Antibody Fv design against a YgiT-type zinc finger protein

The target was a YgiT-type zinc finger protein from a Candidatus Woesearchaeota archaeon.

Target (residues unprefixed): MIKCYECGKGNLLKKQAEYRQYDILIGKFPAEVCSKCGEVFFSSESVDKIEEKLKKKNLWGLGSQTTIGTSGNSLDIKLGKKLVEFFDLQKGQRVIIEPKSSNRFEVEIVK

Starting Fv (heavy H: and light L:, each numbered sequentially): VH: EVQLQESGTELVKPGASVKISCKASGYTFTYDATHWVKQRPEQGLEWIGYINRGFGLLKYNEKFKVKATLTADQSSSTAYMQLNSLTSEDSAVYFCKRTLNPDNPIGYWGQGTTLTVSS VL: DIELTQSPSSLSASLGGKVTITCKASQDIYKYLGWYQHKPGKGPRLLIHYASELQPGIPSRFRGSGSGRDYSFSISNLEGGDIATYYCLQDYKSQTFGGGTKLEIK

Modelled complex:
Amino acid sequence: MIKCYECGKGNLLKKQAEYRQYDILIGKFPAEVCSKCGEVFFSSESVDKIEEKLKKKNLWGLGSQTTIGTSGNSLDIKLGKKLVEFFDLQKGQRVIIEPKSSNRFEVEIVK
Amino acid sequence: EVQLQESGTELVKPGASVKISCKASGYTFTYDATHWVKQRPEQGLEWIGYINRGFGLLKYNEKFKVKATLTADQSSSTAYMQLNSLTSEDSAVYFCKRTLNPDNPIGYWGQGTTLTVSS
Amino acid sequence: DIELTQSPSSLSASLGGKVTITCKASQDIYKYLGWYQHKPGKGPRLLIHYASELQPGIPSRFRGSGSGRDYSFSISNLEGGDIATYYCLQDYKSQTFGGGTKLEIK
């Protein structure tokens, strides 16, 4: 038995573990789970299957880079097509914008 | 501005081990992934693997799964790659690339760590 | 493993000219292919993502196209700053780099 890589105290137990991305259950996959701290470590074979399922579900590569643009006298940010599809965004939907730091803000979609 | 600082140039003897670090600053990474890439001048680039400790993901290129061990310390925003049983074939420049998620092709690259294995 | 055959391994071209680099995968990679520029002493720089998506700040004279197994990358109106080694990268299954193309400009 290998000791946990995170806490160093528990044993790594072979179990099926859930993998979720964006709060979507992707599946359960073989993993090693620490008996004490509960950390989960997926095998390379499991990671291959996770990635394959993410691609089949169109959840791969949702991040993007863009630049601040302009629309008339206002600044804008163009949303990528994958993001629009993921959140099912529609023209006219309301959002709440909240600054989080000097260089970050969050956008919450009001459903 | 996000910056990655890799550990400095290493000169090591055959048979030894080395641990290369990749520390992120200017950004707090909760669920970032770190990829490692090997460059030899005449051989181009080879992907070694990635680690994402936030999601429990660790993946190796089959060629490197015995040679390399990837770890990360999320509290210090530092990823590590240990190379074992060094030979002259391990002399290379090693890059880290950090991304918000393993699936995100957009990320930050380190400047590279030059490893020289000499007798 | 998915192999990428990148051609040519080297190119020499004139300022203002155009070059084309190809990358052929051993199996369908469904446009999960990027193009990187690599200059000595720096980390690789992503130019094109998902076969054809130009990254912010990259001039439109850089173009990518392709699907399935066959992908191409071109640079028009070559400038001295384009001297570099260019790599394709697939990330459909693991990651594989092409062999690289050294570009020299006369």
């Amino acid at each position: 038995m290998i000791k946990c890589y995170e806490c160093g105290k528990g044993n790594l137990l072979k179990k099926q573990a859930e993998y979720r991305q964006y709060d979507i259950l992707i599946g359960k996959f073989p993993a090693e789970v620490c008996s004490k701290c509960g950390e989960v470590f997926f095998s390379s074979e499991s990671v291959d299957k996770i990635e394959e399922k993410l691609k089949k579900k169109n959840l791969w590569g949702l991040g993007s880079q863009t630049t601040i643009g302009t629309s008339g006298n206002s600044l804008d940010i163009k949303l990528g097509k994958k993001l629009v599809e993921f959140f099912d965004l529609q023209k006219g939907q309301r959002v709440i914008i909240e600054p989080k730091s000097s260089n970050r803000f969050e956008v919450e979609i009001v459903k | 501005e996000v910056q990655l600082q890799e550990s400095g140039t290493e000169l090591v003897k055959p048979g030894a081990s080395v641990k290369i670090s990749c520390k992120a600053s200017g950004y707090t990474f909760t669920y970032d992934a770190t990829h490692w890439v090997k460059q030899r001048p005449e051989q181009g680039l080879e992907w070694i693997g990635y680690i994402n400790r936030g999601f429990g993901l660790l993946k190796y290129n089959e060629k490197f799964k015995v040679k390399a061990t990837l770890t990360a310390d999320q509290s210090s925003s530092t990823a590590y790659m240990q190379l074992n049983s060094l030979t002259s074939e391990d002399s290379a420049v090693y890059f880290c690339k950090r991304t918000l998620n393993p699936d995100n092709p957009i990320g930050y690259w380190g400047q590279g760590t030059t490893l020289t294995v000499s007798s | 493993d998915i192999e990428l055959t990148q051609s040519p391994s080297s190119l020499s071209a004139s300022l203002g000219g155009k070059v084309t680099i190809t990358c052929k995968a051993s199996q369908d990679i469904y446009k999960y292919l990027g193009w990187y520029q690599h200059k000595p002493g720096k980390g690789p720089r992503l130019l094109i993502h998902y076969a054809s998506e130009l990254q912010p700040g990259i001039p439109s004279r850089f173009r990518g196209s392709g699907s399935g197994r066959d992908y191409s990358f071109s640079i028009s109106n070559l400038e001295g700053g384009d001297i570099a080694t260019y790599y394709c990268l697939q990330d459909y299954k693991s990651q594989t780099f092409g062999g690289g193309t050294k570009l020299e400009i006369k």

All structures, and all verdicts on whether binding rose, fell or held, were computed rather than measured.

1. The first candidate combined H:F55Y in CDR-H2, where phenylalanine lay against the target's Tyr19, with L:Y32F in CDR-L1, where tyrosine met Lys55 and Trp60. The predicted effect was positive, and this became the reference. H:Tyr55 reached Gln21 as well, while L:Phe32 kept only Trp60. New backbone hydrogen bonds from H:Leu58 to Phe42 and Ser44 suggested a better-seated CDR-H2, though neither mutation was tested alone.

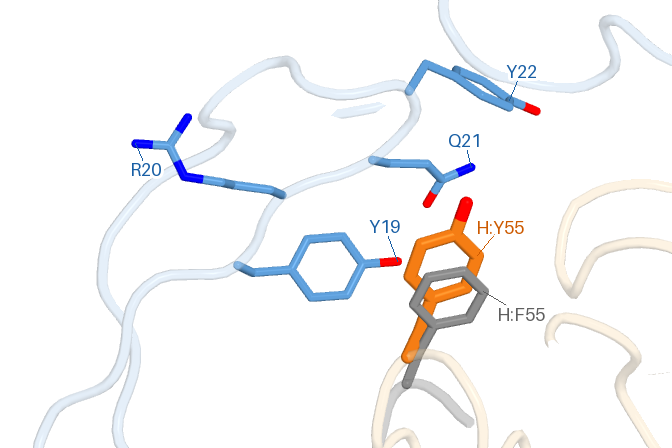
H:F55Y near Tyr19 and Gln21, with the old side chain gray, the new one orange and target residues blue. Dashes in these pictures mark polar contacts in a single prediction; a bond that most other predictions lack is treated as absent in the text.

2. H:K59L replaced a lysine salt-bridged to Asp48 and Glu51, and L:Y92P a CDR-L3 tyrosine that held Lys55 through contact and a backbone hydrogen bond. The modelled interaction got much weaker. No reliable binding geometry emerged; lost charge pairing or a proline-distorted loop could have been responsible.

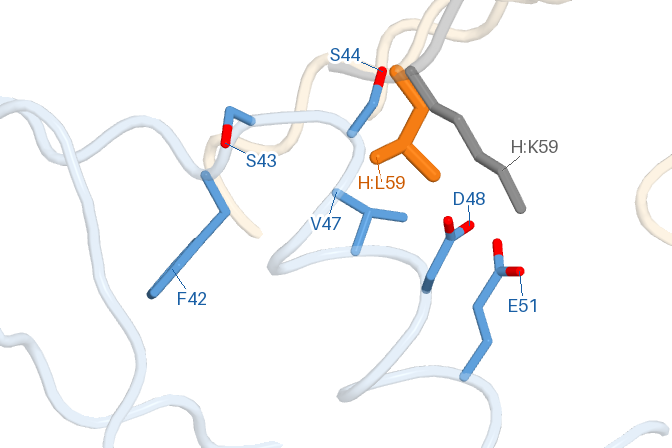
H:K59L overlaid on the earlier design's pose, near Val47, Asp48 and Glu51.

3. H:Y55D removed the ring resting on Tyr19 and Gln21, while H:N101D altered a CDR-H3 residue that grazed Tyr22. The pair was computed to be strongly unfavorable. The Fv could not be placed with confidence, perhaps because a short carboxylate cannot replace an aromatic surface.

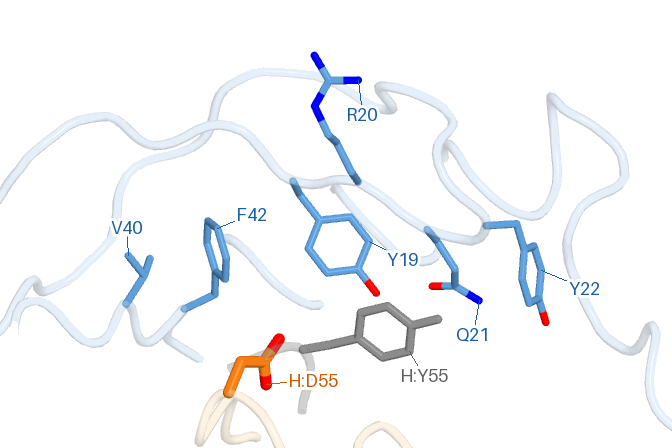
H:Y55D superimposed on the earlier design's pose, near Tyr19, Gln21 and Tyr22.

4. H:R53Q neutralized an arginine paired with Glu6 and Glu39, and L:F32L replaced the ring against Trp60. Together they were predicted to diminish binding. Leucine still met Trp60 and added Lys55, but glutamine offered only a hydrogen bond to Glu6, and H:Leu58 lost its backbone bond to Phe42. The acidic patch probably preferred a positive partner.

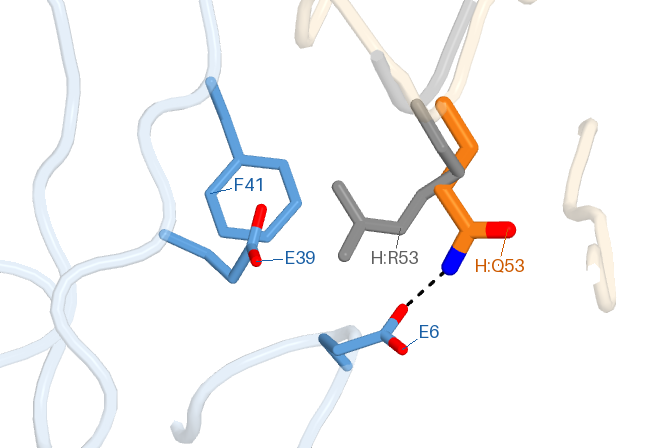
H:R53Q beside Glu6, Glu39 and Phe41.

5. L:D91Y changed a CDR-L3 aspartate that only brushed Lys55 and Trp60. It was predicted to stabilize the complex and entered the reference. L:Tyr91 made a backbone hydrogen bond to Trp60, L:Phe32 reached Lys82 and L:His49 met Ser64. A closer light-chain fit apparently outweighed heavy-chain losses, including the H:Arg53 bridge to Glu39.

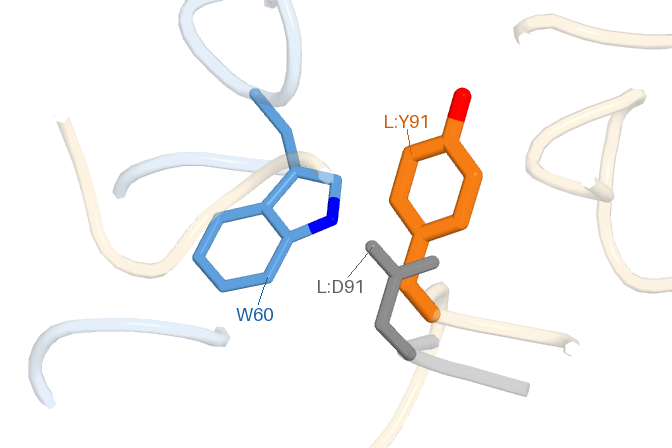
L:D91Y next to Trp60.

6. L:F32Y restored the hydroxyl on the ring contacting Trp60 and Lys82, and L:Q55E charged a CDR-L2 residue hydrogen-bonded to Gln65. The predicted effect was neutral, so the reference stayed. Glutamate kept that bond, and tyrosine added bonds to Lys82 and the Trp60 backbone, which may merely have repaid the cost of displacing water.

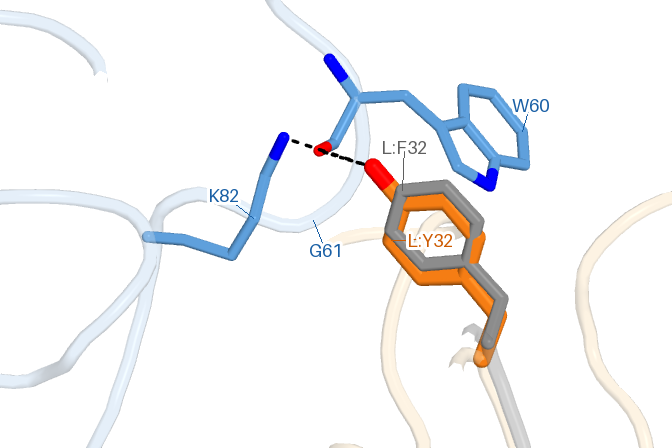
L:F32Y with Trp60, Gly61 and Lys82.

7. H:N104Q lengthened a CDR-H3 residue skimming Gly63, and L:Y50W enlarged a CDR-L2 ring lying against Lys82. The modelled interaction got weaker. Both new residues contacted those same partners, but L:Phe32 left Lys82, L:His49 left Ser64, and L:Glu53 lost its bond to the Lys81 backbone. Extra bulk may have displaced the light chain.

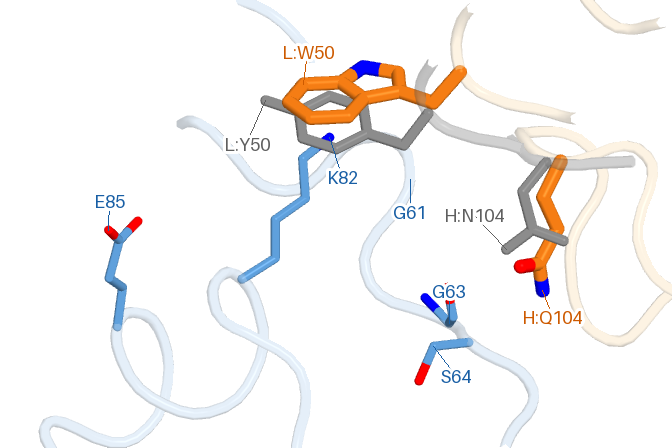
L:Y50W and H:N104Q near Gly63, Ser64 and Lys82.

8. In CDR-H2, H:G56K replaced a glycine backbone-bonded to Phe42, and H:L57R a leucine nestled among Tyr19, Phe42 and Val47. This candidate was predicted to boost binding and became the reference. H:Lys56 preserved the backbone bond, lay along Phe41 and formed a salt bridge with Glu39. H:Arg57 bridged to Glu51 and hydrogen-bonded to Tyr19 and Gln21, while H:Ile51 and H:Leu58 gained Tyr5. Long, basic side chains plausibly suited this mixed aromatic and acidic surface, though their shares were not separated.

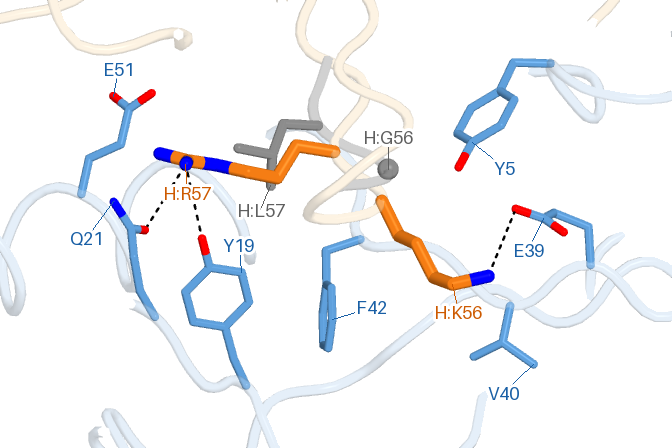
H:G56K and H:L57R among Tyr19, Gln21, Glu39, Phe42 and Glu51.

9. H:R53G removed the side chain touching Tyr5 and salt-bridged to Glu6, and H:N104A shortened the residue near Gly63. The predicted effect was negative. Both replacements made only glancing contact, and framework contacts with Ile2 and Lys3 disappeared. As in candidate 4, losing the arginine was a likely cause.

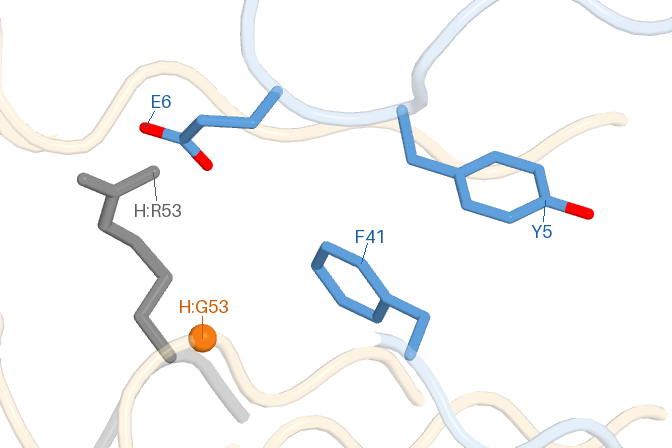
H:R53G near Tyr5, Glu6 and Phe41.

10. H:Y55K exchanged the ring on Tyr19 and Gln21 for lysine, and H:D103Y replaced a CDR-H3 aspartate against Trp60. They were predicted to destabilize the complex severely. H:Tyr103 reached Leu54 alongside Trp60, but H:Lys55 merely grazed Phe42, and H:Arg57 lost Gln21 and Glu51. Either mutation could have unsettled CDR-H2.

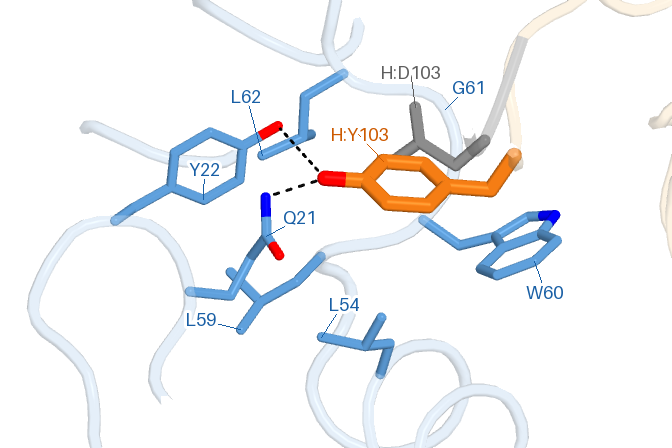
H:D103Y near Leu54, Trp60 and Gly61.

11. H:Y55D returned, again removing the ring from Tyr19 and Gln21, now with L:Y91L at the residue backbone-bonded to Trp60. The combination was computed to be highly unfavorable. Aspartate hydrogen-bonded to Tyr19 but lost Gln21, leucine hardly reached Trp60, and the links from H:Arg53 to Glu6 and H:Lys56 to the Phe42 backbone broke. Both positions seemed to prefer rings.

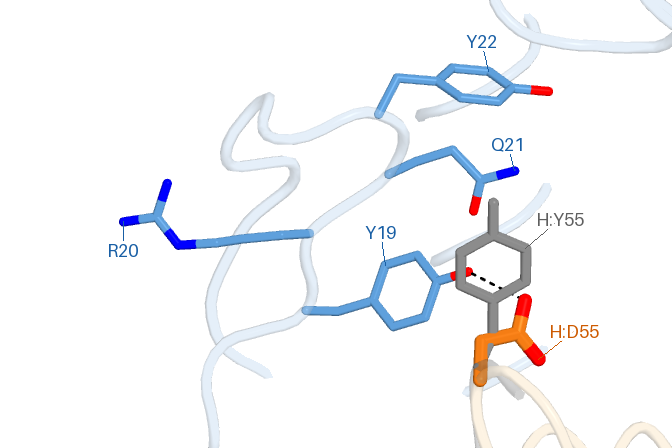
H:Y55D beside Tyr19 and Gln21.

12. H:T30I changed a CDR-H1 residue with no lasting target contact, while H:D103Y again replaced the aspartate against Trp60. Binding was predicted to diminish sharply. Isoleucine stayed clear of the target; tyrosine bonded to Tyr22 and touched Trp60 and Gly61. H:Arg57 lost Gln21 and Glu51 just as in candidate 10, suggesting that the bulky H:Tyr103 shifted the interface.

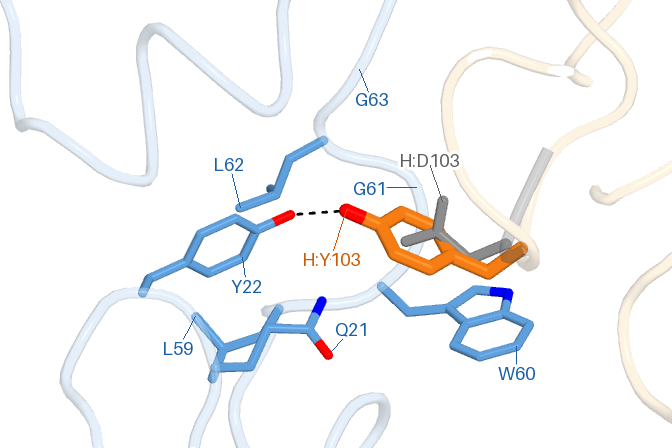
H:D103Y near Tyr22, Trp60 and Gly61.

13. H:N52E and L:K93W altered residues in faint contact with Tyr5 and Lys55, respectively. The modelled interaction weakened. Tryptophan settled against Asp48 and Glu52, and the new glutamate scarcely touched Tyr19, but H:Arg53 and H:Arg57 lost their salt bridges. Making the binder more negative probably suited this acidic face poorly.

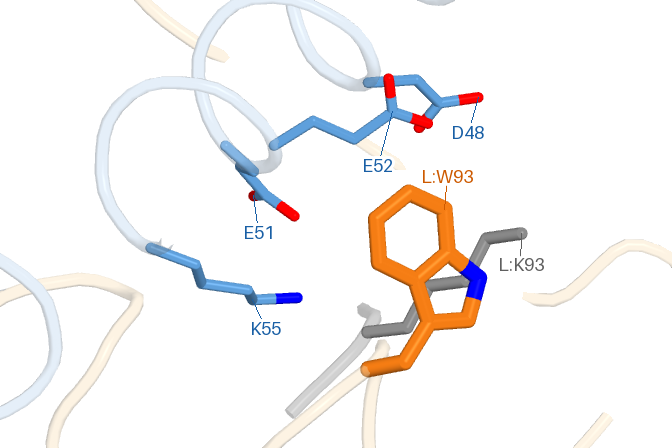
L:K93W near Asp48, Glu52 and Lys55.

14. L:Y30S trimmed a CDR-L1 tyrosine that had no persistent target contact. Predicted binding was essentially unchanged, and the reference stood. Serine made no steady contact either, consistent with a position outside the interface.

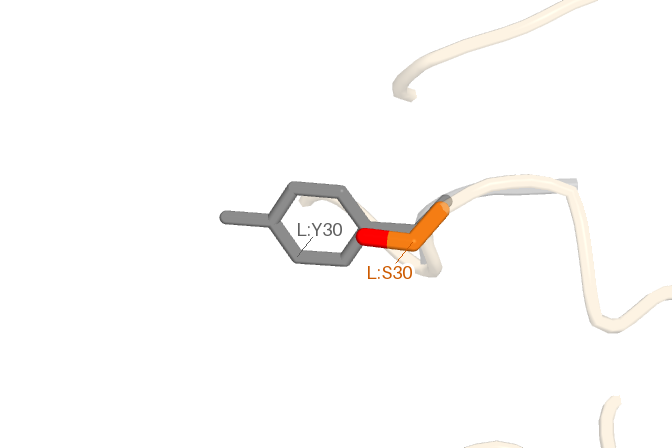
L:Y30S, with no target residue close enough to draw.

15. H:K56F replaced the lysine paired with Glu39, and L:Y92Q the ring against Lys55. The predicted effect was negative. Backbone bonds survived at both positions, and phenylalanine covered Glu39, Val40 and Phe41. That apparently did not compensate for the lost salt bridge, the lost ring contact with Lys55 and fewer contacts around Ile2 and Tyr5.

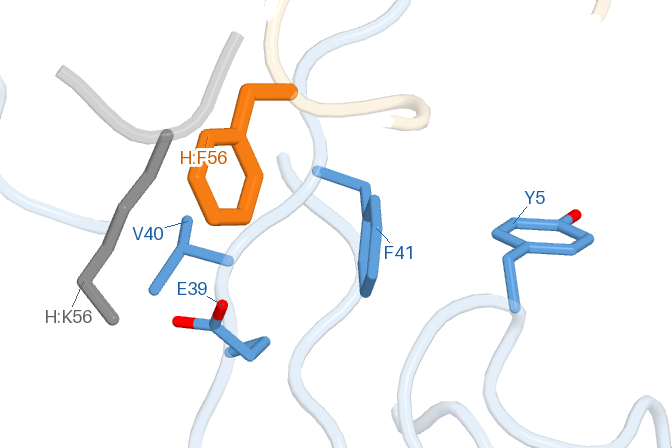
H:K56F beside Glu39, Val40 and Phe41.

Candidate 8 was the best overall, carrying H:F55Y, H:G56K, H:L57R, L:Y32F and L:D91Y. Its interface was modelled with confidence, and it was predicted to bind far better than the starting Fv.

Final sequence: VH: EVQLQESGTELVKPGASVKISCKASGYTFTYDATHWVKQRPEQGLEWIGYINRGYKRLKYNEKFKVKATLTADQSSSTAYMQLNSLTSEDSAVYFCKRTLNPDNPIGYWGQGTTLTVSS VL: DIELTQSPSSLSASLGGKVTITCKASQDIYKFLGWYQHKPGKGPRLLIHYASELQPGIPSRFRGSGSGRDYSFSISNLEGGDIATYYCLQYYKSQTFGGGTKLEIK

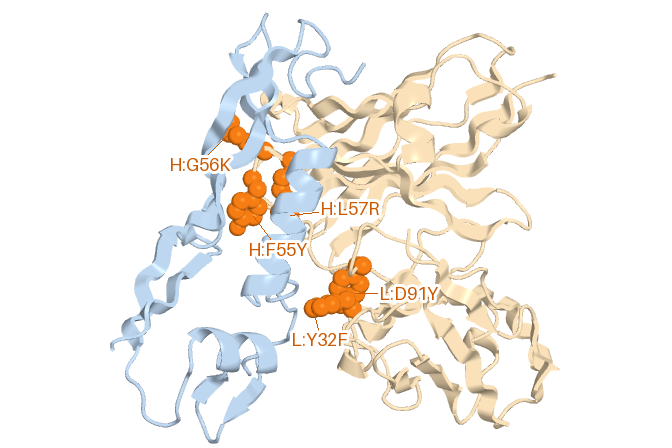
The final complex, with the target pale blue, the binder pale orange and side chains differing from the start as orange spheres.

The predictions favored a basic CDR-H2: H:Arg53 for Glu6, H:Lys56 for Glu39, H:Arg57 for Glu51, and H:Lys59 for Asp48 and Glu51, anchored by backbone bonds to Phe42 and Ser44. They also favored aromatic residues, with H:Tyr55 against Tyr19 and Gln21, L:Phe32 and L:Tyr91 near Trp60, and L:Tyr92 on Lys55. They argued against removing those positive charges, charging H:55, or adding bulk at H:103 or L:50, although these lessons came from paired mutations. Extra local contacts tended not to pay when established ones were lost elsewhere.